Scientist: The target is inorganic pyrophosphatase: MNFSILLALFMVFSAPAGQQQTKHPWHQVSPGKDAPRTVTAVVEIPRGSRAKYEIDKASGMIKLDRVLHSSMVYPTNYGFIPQSYCGDRDPLDILVISSVDLVPASLVDAKVIGVMRMTDSGDQDDKVIAVSKNDMAVNHINDISELPPHTMKEIVQFFQEYKNLEGKKVIIENVSGREVAQKIILESLDLYKKEFANKNLNHGN

The starting binder is a nanobody: QLQLVESGGGLVQAGGSMRLSCAASRNIYYYSVGWHRQAPGKQRELVAKIYITGTKYADSVKGRFTISRDNTKNTVYLQMNSLKVEDTAVYYCAASPYPDEESYWGQGTQVTVSS

Predicted complex (target, then binder):
Amino acid sequence: MNFSILLALFMVFSAPAGQQQTKHPWHQVSPGKDAPRTVTAVVEIPRGSRAKYEIDKASGMIKLDRVLHSSMVYPTNYGFIPQSYCGDRDPLDILVISSVDLVPASLVDAKVIGVMRMTDSGDQDDKVIAVSKNDMAVNHINDISELPPHTMKEIVQFFQEYKNLEGKKVIIENVSGREVAQKIILESLDLYKKEFANKNLNHGN
Amino acid sequence: QLQLVESGGGLVQAGGSMRLSCAASRNIYYYSVGWHRQAPGKQRELVAKIYITGTKYADSVKGRFTISRDNTKNTVYLQMNSLKVEDTAVYYCAASPYPDEESYWGQGTQVTVSS
Repeated sequence: MNFSILLALFMVFSAPAGQQQTKHPWHQVSPGKDAPRTVTAVVEIPRGSRAKYEIDKASGMIKLDRVLHSSMVYPTNYGFIPQSYCGDRDPLDILVISSVDLVPASLVDAKVIGVMRMTDSGDQDDKVIAVSKNDMAVNHINDISELPPHTMKEIVQFFQEYKNLEGKKVIIENVSGREVAQKIILESLDLYKKEFANKNLNHGN
Repeated sequence: QLQLVESGGGLVQAGGSMRLSCAASRNIYYYSVGWHRQAPGKQRELVAKIYITGTKYADSVKGRFTISRDNTKNTVYLQMNSLKVEDTAVYYCAASPYPDEESYWGQGTQVTVSS
């Protein structure tokens, strides 16, 4: 075995101490050039999961926040829109409807079809609703009005009920179509620019 | 385009009951829908609102008024019990498109409560 080959391979995988060299999924991944009509979403939680995964804001790694107290499962893939910001100081949440369960920390190109507004413990909490652009089973859907009604009923029931054993009240206020959803996305992208522009967004600098 | 038409208003004695109806021109399952009222010389105020899940009431009507919906008929109701002279107003149905859009409004229906 050539000793020089082993050294070169080891050097390629080394990173400077104290600096993160990978892209932060919130701050350093683009929301996509066709936003707000199509966005790139960062997946946190696969459809069918009781494991509530979240991106750890400091490290950018996937972290288990908790196992849901309910036996219910996430009805869609769930994540956030990178470089977005909301009044709760979090990125904008997105539900990605697909025929497959998407792995945590993956990127998916998602066509925006609507938005669900809810109140969670008194705070406004918007969920963008989208379909996977590259999934032929769903990519023909262009607006929430074209979604099978039962799919939306399952989503509503999950979010209404999933915190019941935690003693928390969630109200599902309304569901709006793609134009309202696109406006909300643009506002969240603009808020992100206002909050994070020219601030130490290069982590470790 | 959503159109809303109110009905069921009229004259009623204090202590009486009345039910208002708001018929929508299309499916309203995804909408939050509210009843507002405007008494002479006063600002329009929210009376009751029904969401996909849950309701909200003005303090002045809690325990006396009940908002409900029948999605098979695209209709929202306001059941008004124990009516007071102070409830006299024009009652408007409104649907609030989410979020920062203007609401769709009906023409209003007069409710007059006599002593």

Where do they meet?

Colleague: The nanobody's CDR1 and CDR2 loops form backbone hydrogen bonds along the target strand spanning Ile172 to Val175, with side chains reaching the neighboring helix at Met152, Val156 and Gln160. CDR3 lies against target Arg117. Structures and outcomes alike are computed, with each change judged from a predicted interface rather than measured. Numbering is sequential along each chain, not an antibody scheme, so residues numbered 117 or above are always the target's.

Scientist: What does T53M+E101I do? Binder Thr53 touches target Gln160 and hydrogen-bonds to the Ile172 backbone, while Glu101 has no steady partner.

Colleague: It comes out far behind in the prediction, with no reliable placement. Methionine may be too long to replace threonine here, though the substitutions aren't separated.

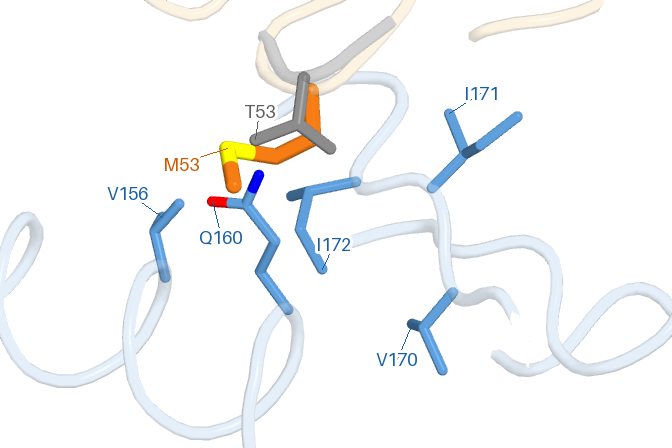
T53M is overlaid on the earlier pose, with the old side chain gray, the new one orange, and target residues including Gln160 and Ile172 blue. Here and below, any dashes link polar atoms that lie close in one sampled model; the text counts only contacts that most of the models share.

Scientist: And T53V+P99V, changing that threonine and the binder proline resting on Arg117?

Colleague: Predicted affinity is far lower, and the pose is uncertain. Valine has threonine's shape without its hydroxyl, so that group may matter, as may proline's rigidity.

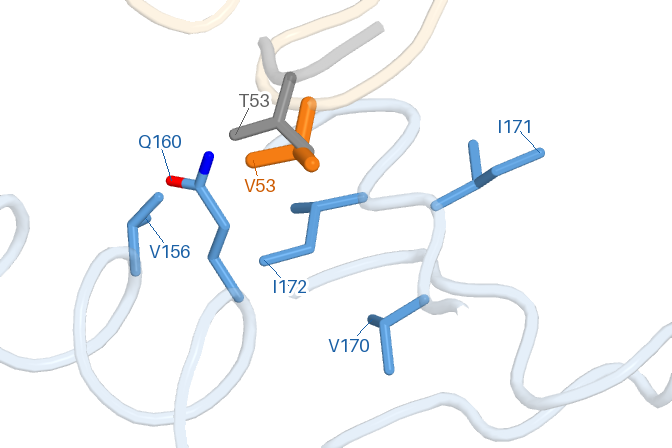
T53V is shown near target Gln160 and Ile172.

Scientist: What about Y30F+I52G? Binder Tyr30 touches Met152 and Val175, while Ile52 pairs with the target strand and reaches Val156.

Colleague: It is predicted to destabilize the complex severely. No clear pose emerges, perhaps because glycine removes packing and loosens the paired backbone.

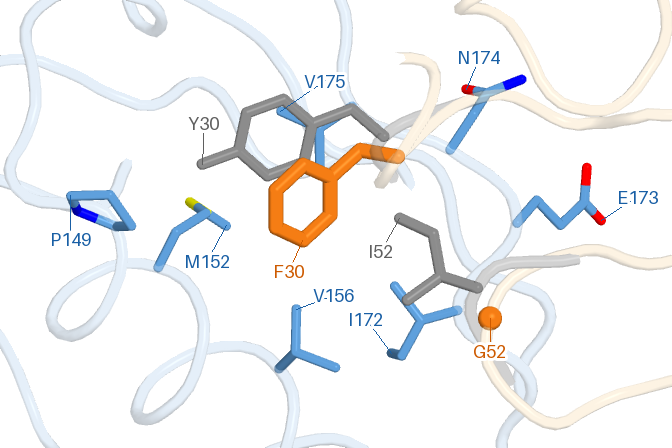
Y30F+I52G is overlaid on the earlier pose beside target Met152, Val156 and Val175.

Scientist: How does Y30N+I52M fare at those same contacts?

Colleague: It is computed to be strongly unfavorable, leaving the placement unresolved. Losing both an aromatic ring and isoleucine's strand-friendly branching could be responsible.

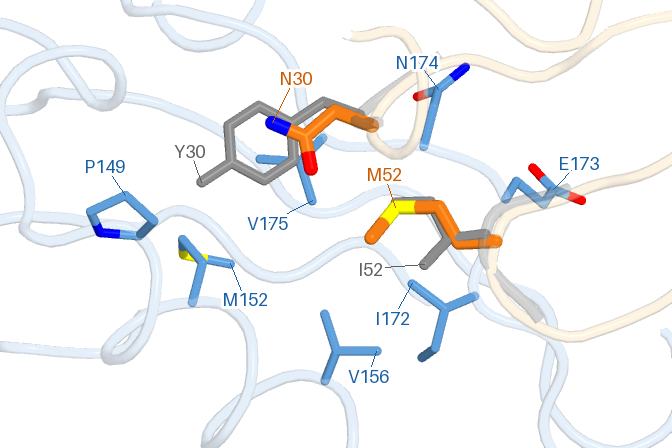
Y30N+I52M appears with target Met152, Ile172 and Val175.

Scientist: What of Y29F+P97G+P99D? Binder Tyr29 grazes Lys153 and Val156, Pro97 brushes Asn174 and Ser176, and Pro99 meets Arg117.

Colleague: It comes out ahead in the prediction and becomes the current lead. Phe29 settles against Lys153, and Asp99 skims Val180. Binder Tyr98 trades packing against Arg117 and Ile184 for backbone hydrogen bonds to Val175 and Gly177. Gly97, itself in only faint contact, may let CDR3 align with the strand.

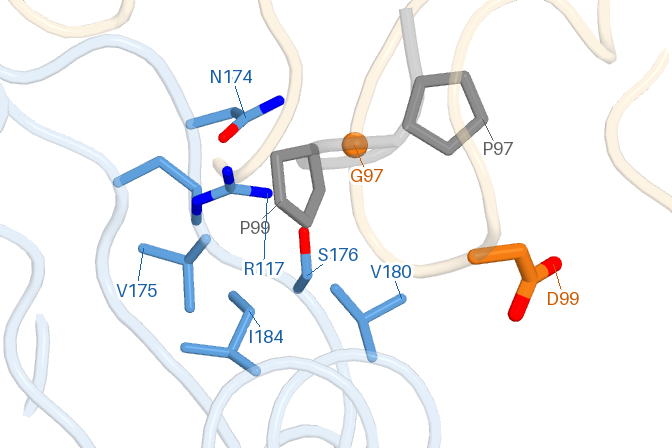
P97G+P99D is shown with target Arg117, Val175 and Val180.

Scientist: And Y30G+Y51L+T53S? Binder Tyr30 covers Met152 and Val175, Tyr51 covers Ile171 and Glu173, and Thr53 meets Gln160 and Ile172.

Colleague: Predicted affinity is about unchanged, so the current lead stays. Gly30 and Ser53 preserve the hydrogen bonds, while Leu51 touches only Glu173. New packing by binder Phe29 against Met152 and Val156, and Ser32 against Glu173, may offset the losses.

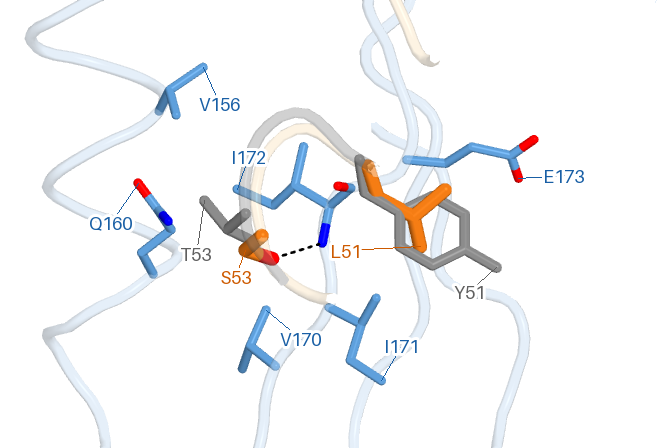
Y51L+T53S appears beside target Gln160, Ile171 and Glu173.

Scientist: What does Y30F+D99V do, given binder Tyr30's contacts with Met152 and Val175, and Asp99's light touch on Val180?

Colleague: It is predicted to boost binding and becomes the current lead. Phe30 keeps tyrosine's contacts and adds Pro149 and Lys153, and binder Ser32 gains a hydrogen bond to Asn174. Val99 has no lasting contact, so the likelier explanation is that a ring without a hydroxyl suits this largely nonpolar patch.

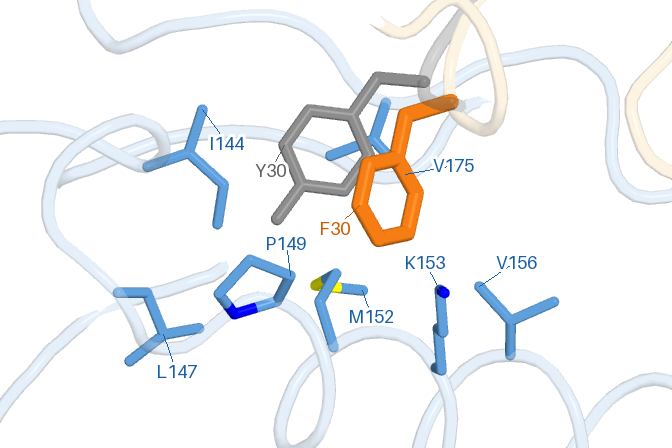
Y30F is shown among target Pro149, Met152, Lys153 and Val175.

Scientist: How about S32N+Y51L, changing that serine and the binder tyrosine over Ile171 and Glu173?

Colleague: This variant falls far behind in the prediction and has no dependable pose. Leu51 is tolerated in an earlier combination, so crowding by the larger Asn32 is a plausible cause.

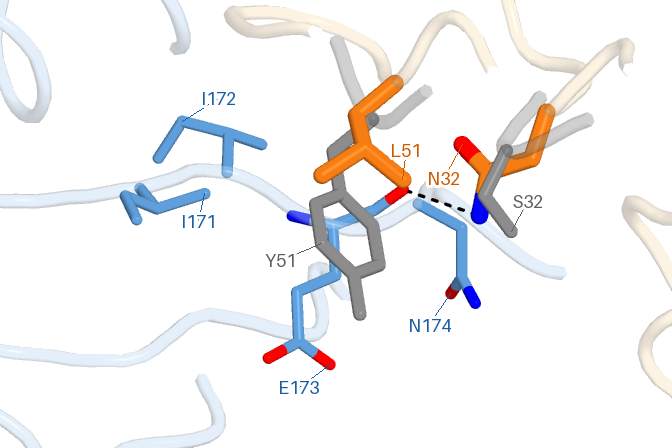
S32N+Y51L appears along target Ile171 to Asn174.

Scientist: And V99D+S103A? Neither binder residue touches the target consistently.

Colleague: Predicted affinity is higher, making this the current lead. Neither new residue makes steady contact either, although binder Asp100 now leans on Val180. The contacts offer no direct explanation; the loop may shift.

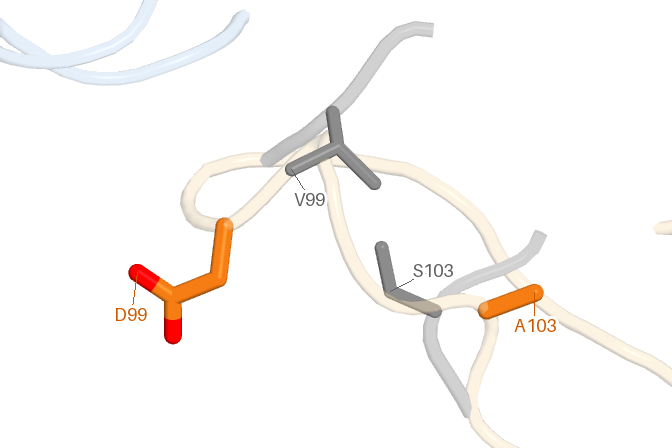
V99D+S103A is shown with the old binder overlaid on the new pose and no target residue near enough to draw.

Scientist: What happens with F29Y+F30Y? Both binder rings touch Lys153, and Phe30 also meets Pro149, Met152 and Val175.

Colleague: The pair is computed to be unfavorable. Tyr29 keeps Lys153, but Tyr30 loses it and Pro149. Binder Asp100 leaves Val180, while Ile52 gains Val156. The hydroxyl at position 30 may hinder seating against the helix.

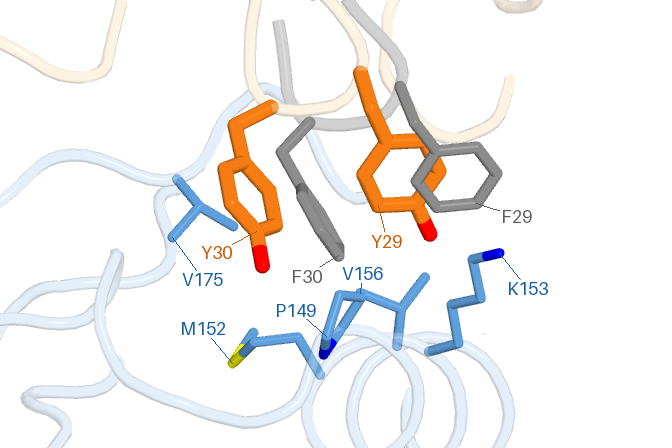
F29Y+F30Y appears beside target Pro149, Met152 and Lys153.

Scientist: What about F29Q+G97L? Binder Phe29 rests on Lys153, and Gly97 skims Asn174 through Ser176.

Colleague: It is predicted to diminish binding sharply, with no convincing placement. Leucine may crowd the strand, and losing the ring could add to the cost.

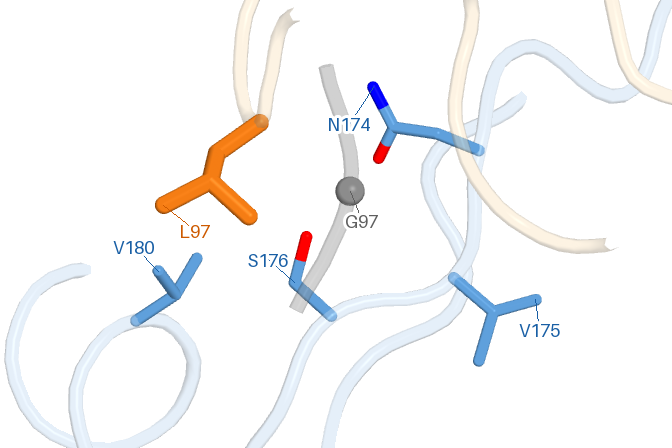
G97L is shown near target Asn174, Val175 and Ser176.

Scientist: And F30M+G97S, replacing that glycine and the binder ring between the target helix and Val175?

Colleague: Predicted affinity is much lower. Met30 retains Met152 and Val175 but loses Pro149 and Lys153. Ser97 gains a hydrogen bond to Ser176, yet binder Tyr98 loses its Val175 bond and Ser145 contact, and Asp100 leaves Val180. Even a small side chain at 97 may disturb CDR3.

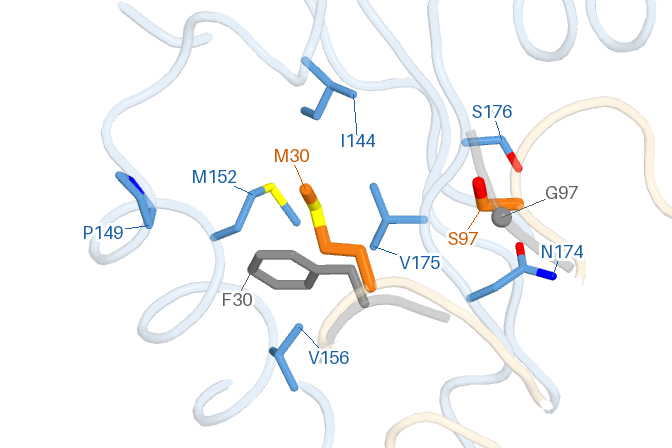
F30M+G97S appears with target Pro149, Met152 and Ser176.

Scientist: How does Y51F+I52H+S96T fare? Binder Tyr51 and Ile52 together cover Ile171 through Asn174, and Ser96 grazes Asn174.

Colleague: It comes out far behind in the prediction, without a settled pose. Polar histidine may fit poorly in isoleucine's place, but any of the three could contribute.

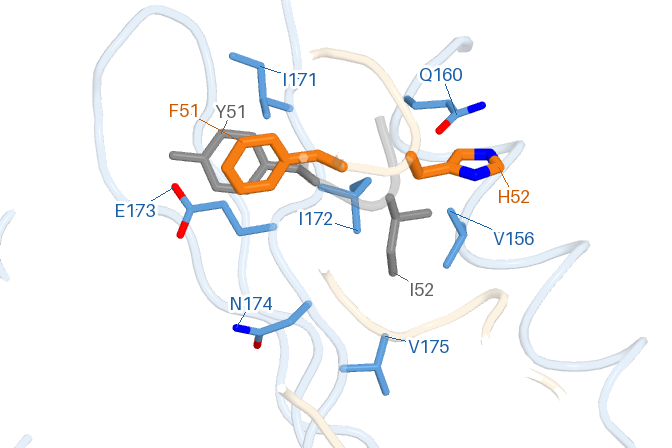
Y51F+I52H is shown along target Ile171 to Val175.

Scientist: What of I52Y+D100W? Binder Ile52 pairs with Ile172 and Glu173, while Asp100 touches Val180 and forms a salt bridge with Arg117.

Colleague: That is computed to be highly unfavorable. With no trustworthy pose, I can only infer that added bulk and the missing negative charge hurt.

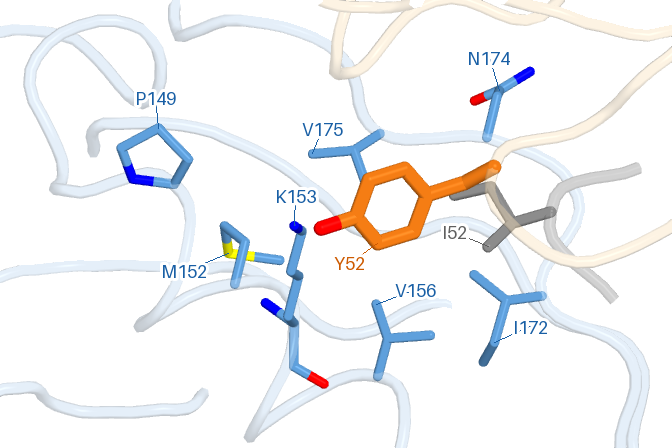
I52Y appears near target Met152, Val156 and Ile172.

Scientist: And F29D+F30I+T53Q, changing both binder rings on the helix and the threonine at Gln160 and Ile172?

Colleague: Predicted affinity is far lower. Asp29 forms a salt bridge with Lys153 and CDR3 gains hydrogen bonds, but Ile30 holds only Val175, Gln53 loses a bond to Ile172, and Tyr98 loses its bond to Val175. The new polar contacts apparently cannot repay those losses.

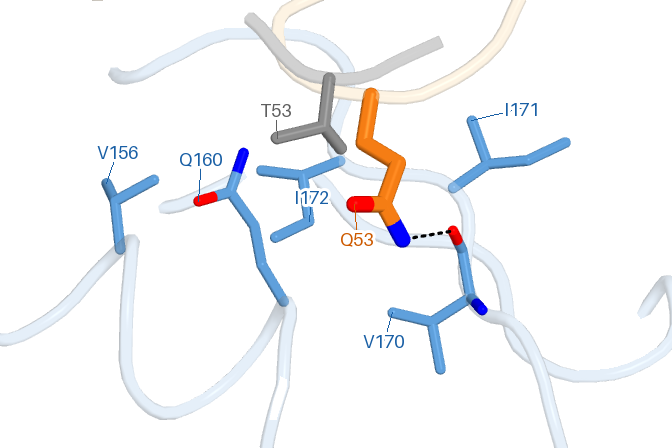
T53Q is shown beside target Gln160 and Ile172.

Scientist: What does F29Y+F30Y+D99P do? The binder rings share Lys153, and Asp99 has no regular partner.

Colleague: It comes out about level in the prediction, so the current lead stays. Tyr30 again loses Pro149 and Lys153. Pro99 takes over Tyr98's backbone bond to Gly177, while Gly97 bonds to Ser176 and Tyr98 to Ser145. Since the tyrosines alone fall behind, proline seems to compensate, perhaps by stiffening CDR3.

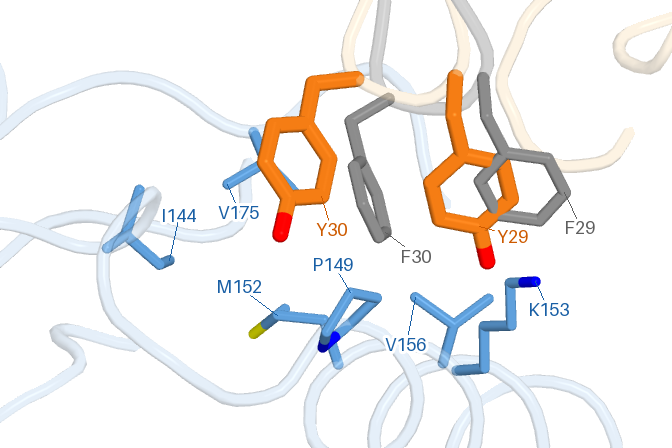
F29Y+F30Y appears with target Pro149, Lys153 and Val175.

Scientist: And I52L+Y98V? Binder Ile52 pairs with Ile172 and Glu173, and Tyr98 touches Ser145 and bonds to Val175 and Gly177.

Colleague: It is predicted to destabilize the complex greatly. Leu52 keeps the backbone pairing and reaches Val156, but Val98 only touches Val180, and binder Phe30 loses Lys153. Losing CDR3's backbone bonds is the likelier cause, though leucine may contribute.

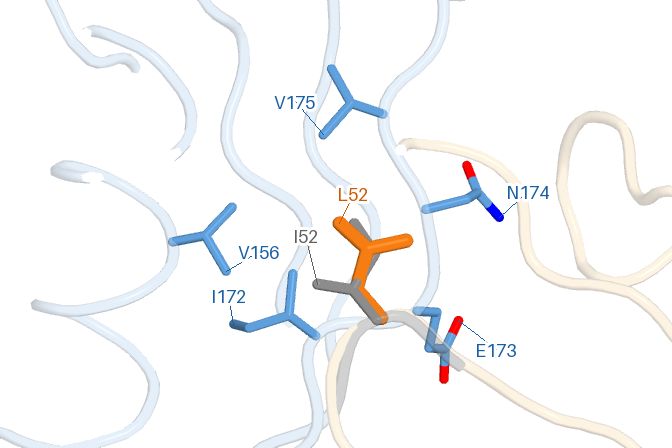
I52L is shown near target Val156, Ile172 and Asn174.

Scientist: Which design is best overall?

Colleague: The current lead, carrying Y29F+Y30F+P97G+P99D+S103A, has a confidently modelled interface and comes out far ahead of the start in the prediction: QLQLVESGGGLVQAGGSMRLSCAASRNIFFYSVGWHRQAPGKQRELVAKIYITGTKYADSVKGRFTISRDNTKNTVYLQMNSLKVEDTAVYYCAASGYDDEEAYWGQGTQVTVSS

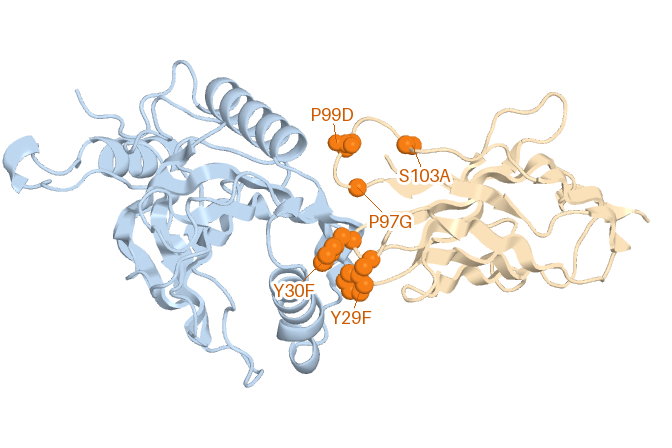
The final complex shows the target in pale blue and the binder in pale orange, with side chains changed from the start as orange spheres.

Scientist: So what does this target want from a binder?

Colleague: The predictions favor backbone pairing along target Ile172 to Gly177, supplied by binder positions 30, 52, 53 and 98. Around it they favor phenylalanines at 29 and 30 against the helix, Tyr51 and Ile52 on the strand, and a small hydroxyl-bearing residue at 53. In CDR3 they favor Gly97, Tyr98 and an acidic Asp100 facing target Arg117. Variants that replace Ile52, enlarge positions 32, 53 or 97, or make position 29 glutamine or aspartate all fall far behind. Because the substitutions come in combinations, these preferences for single positions remain inferences.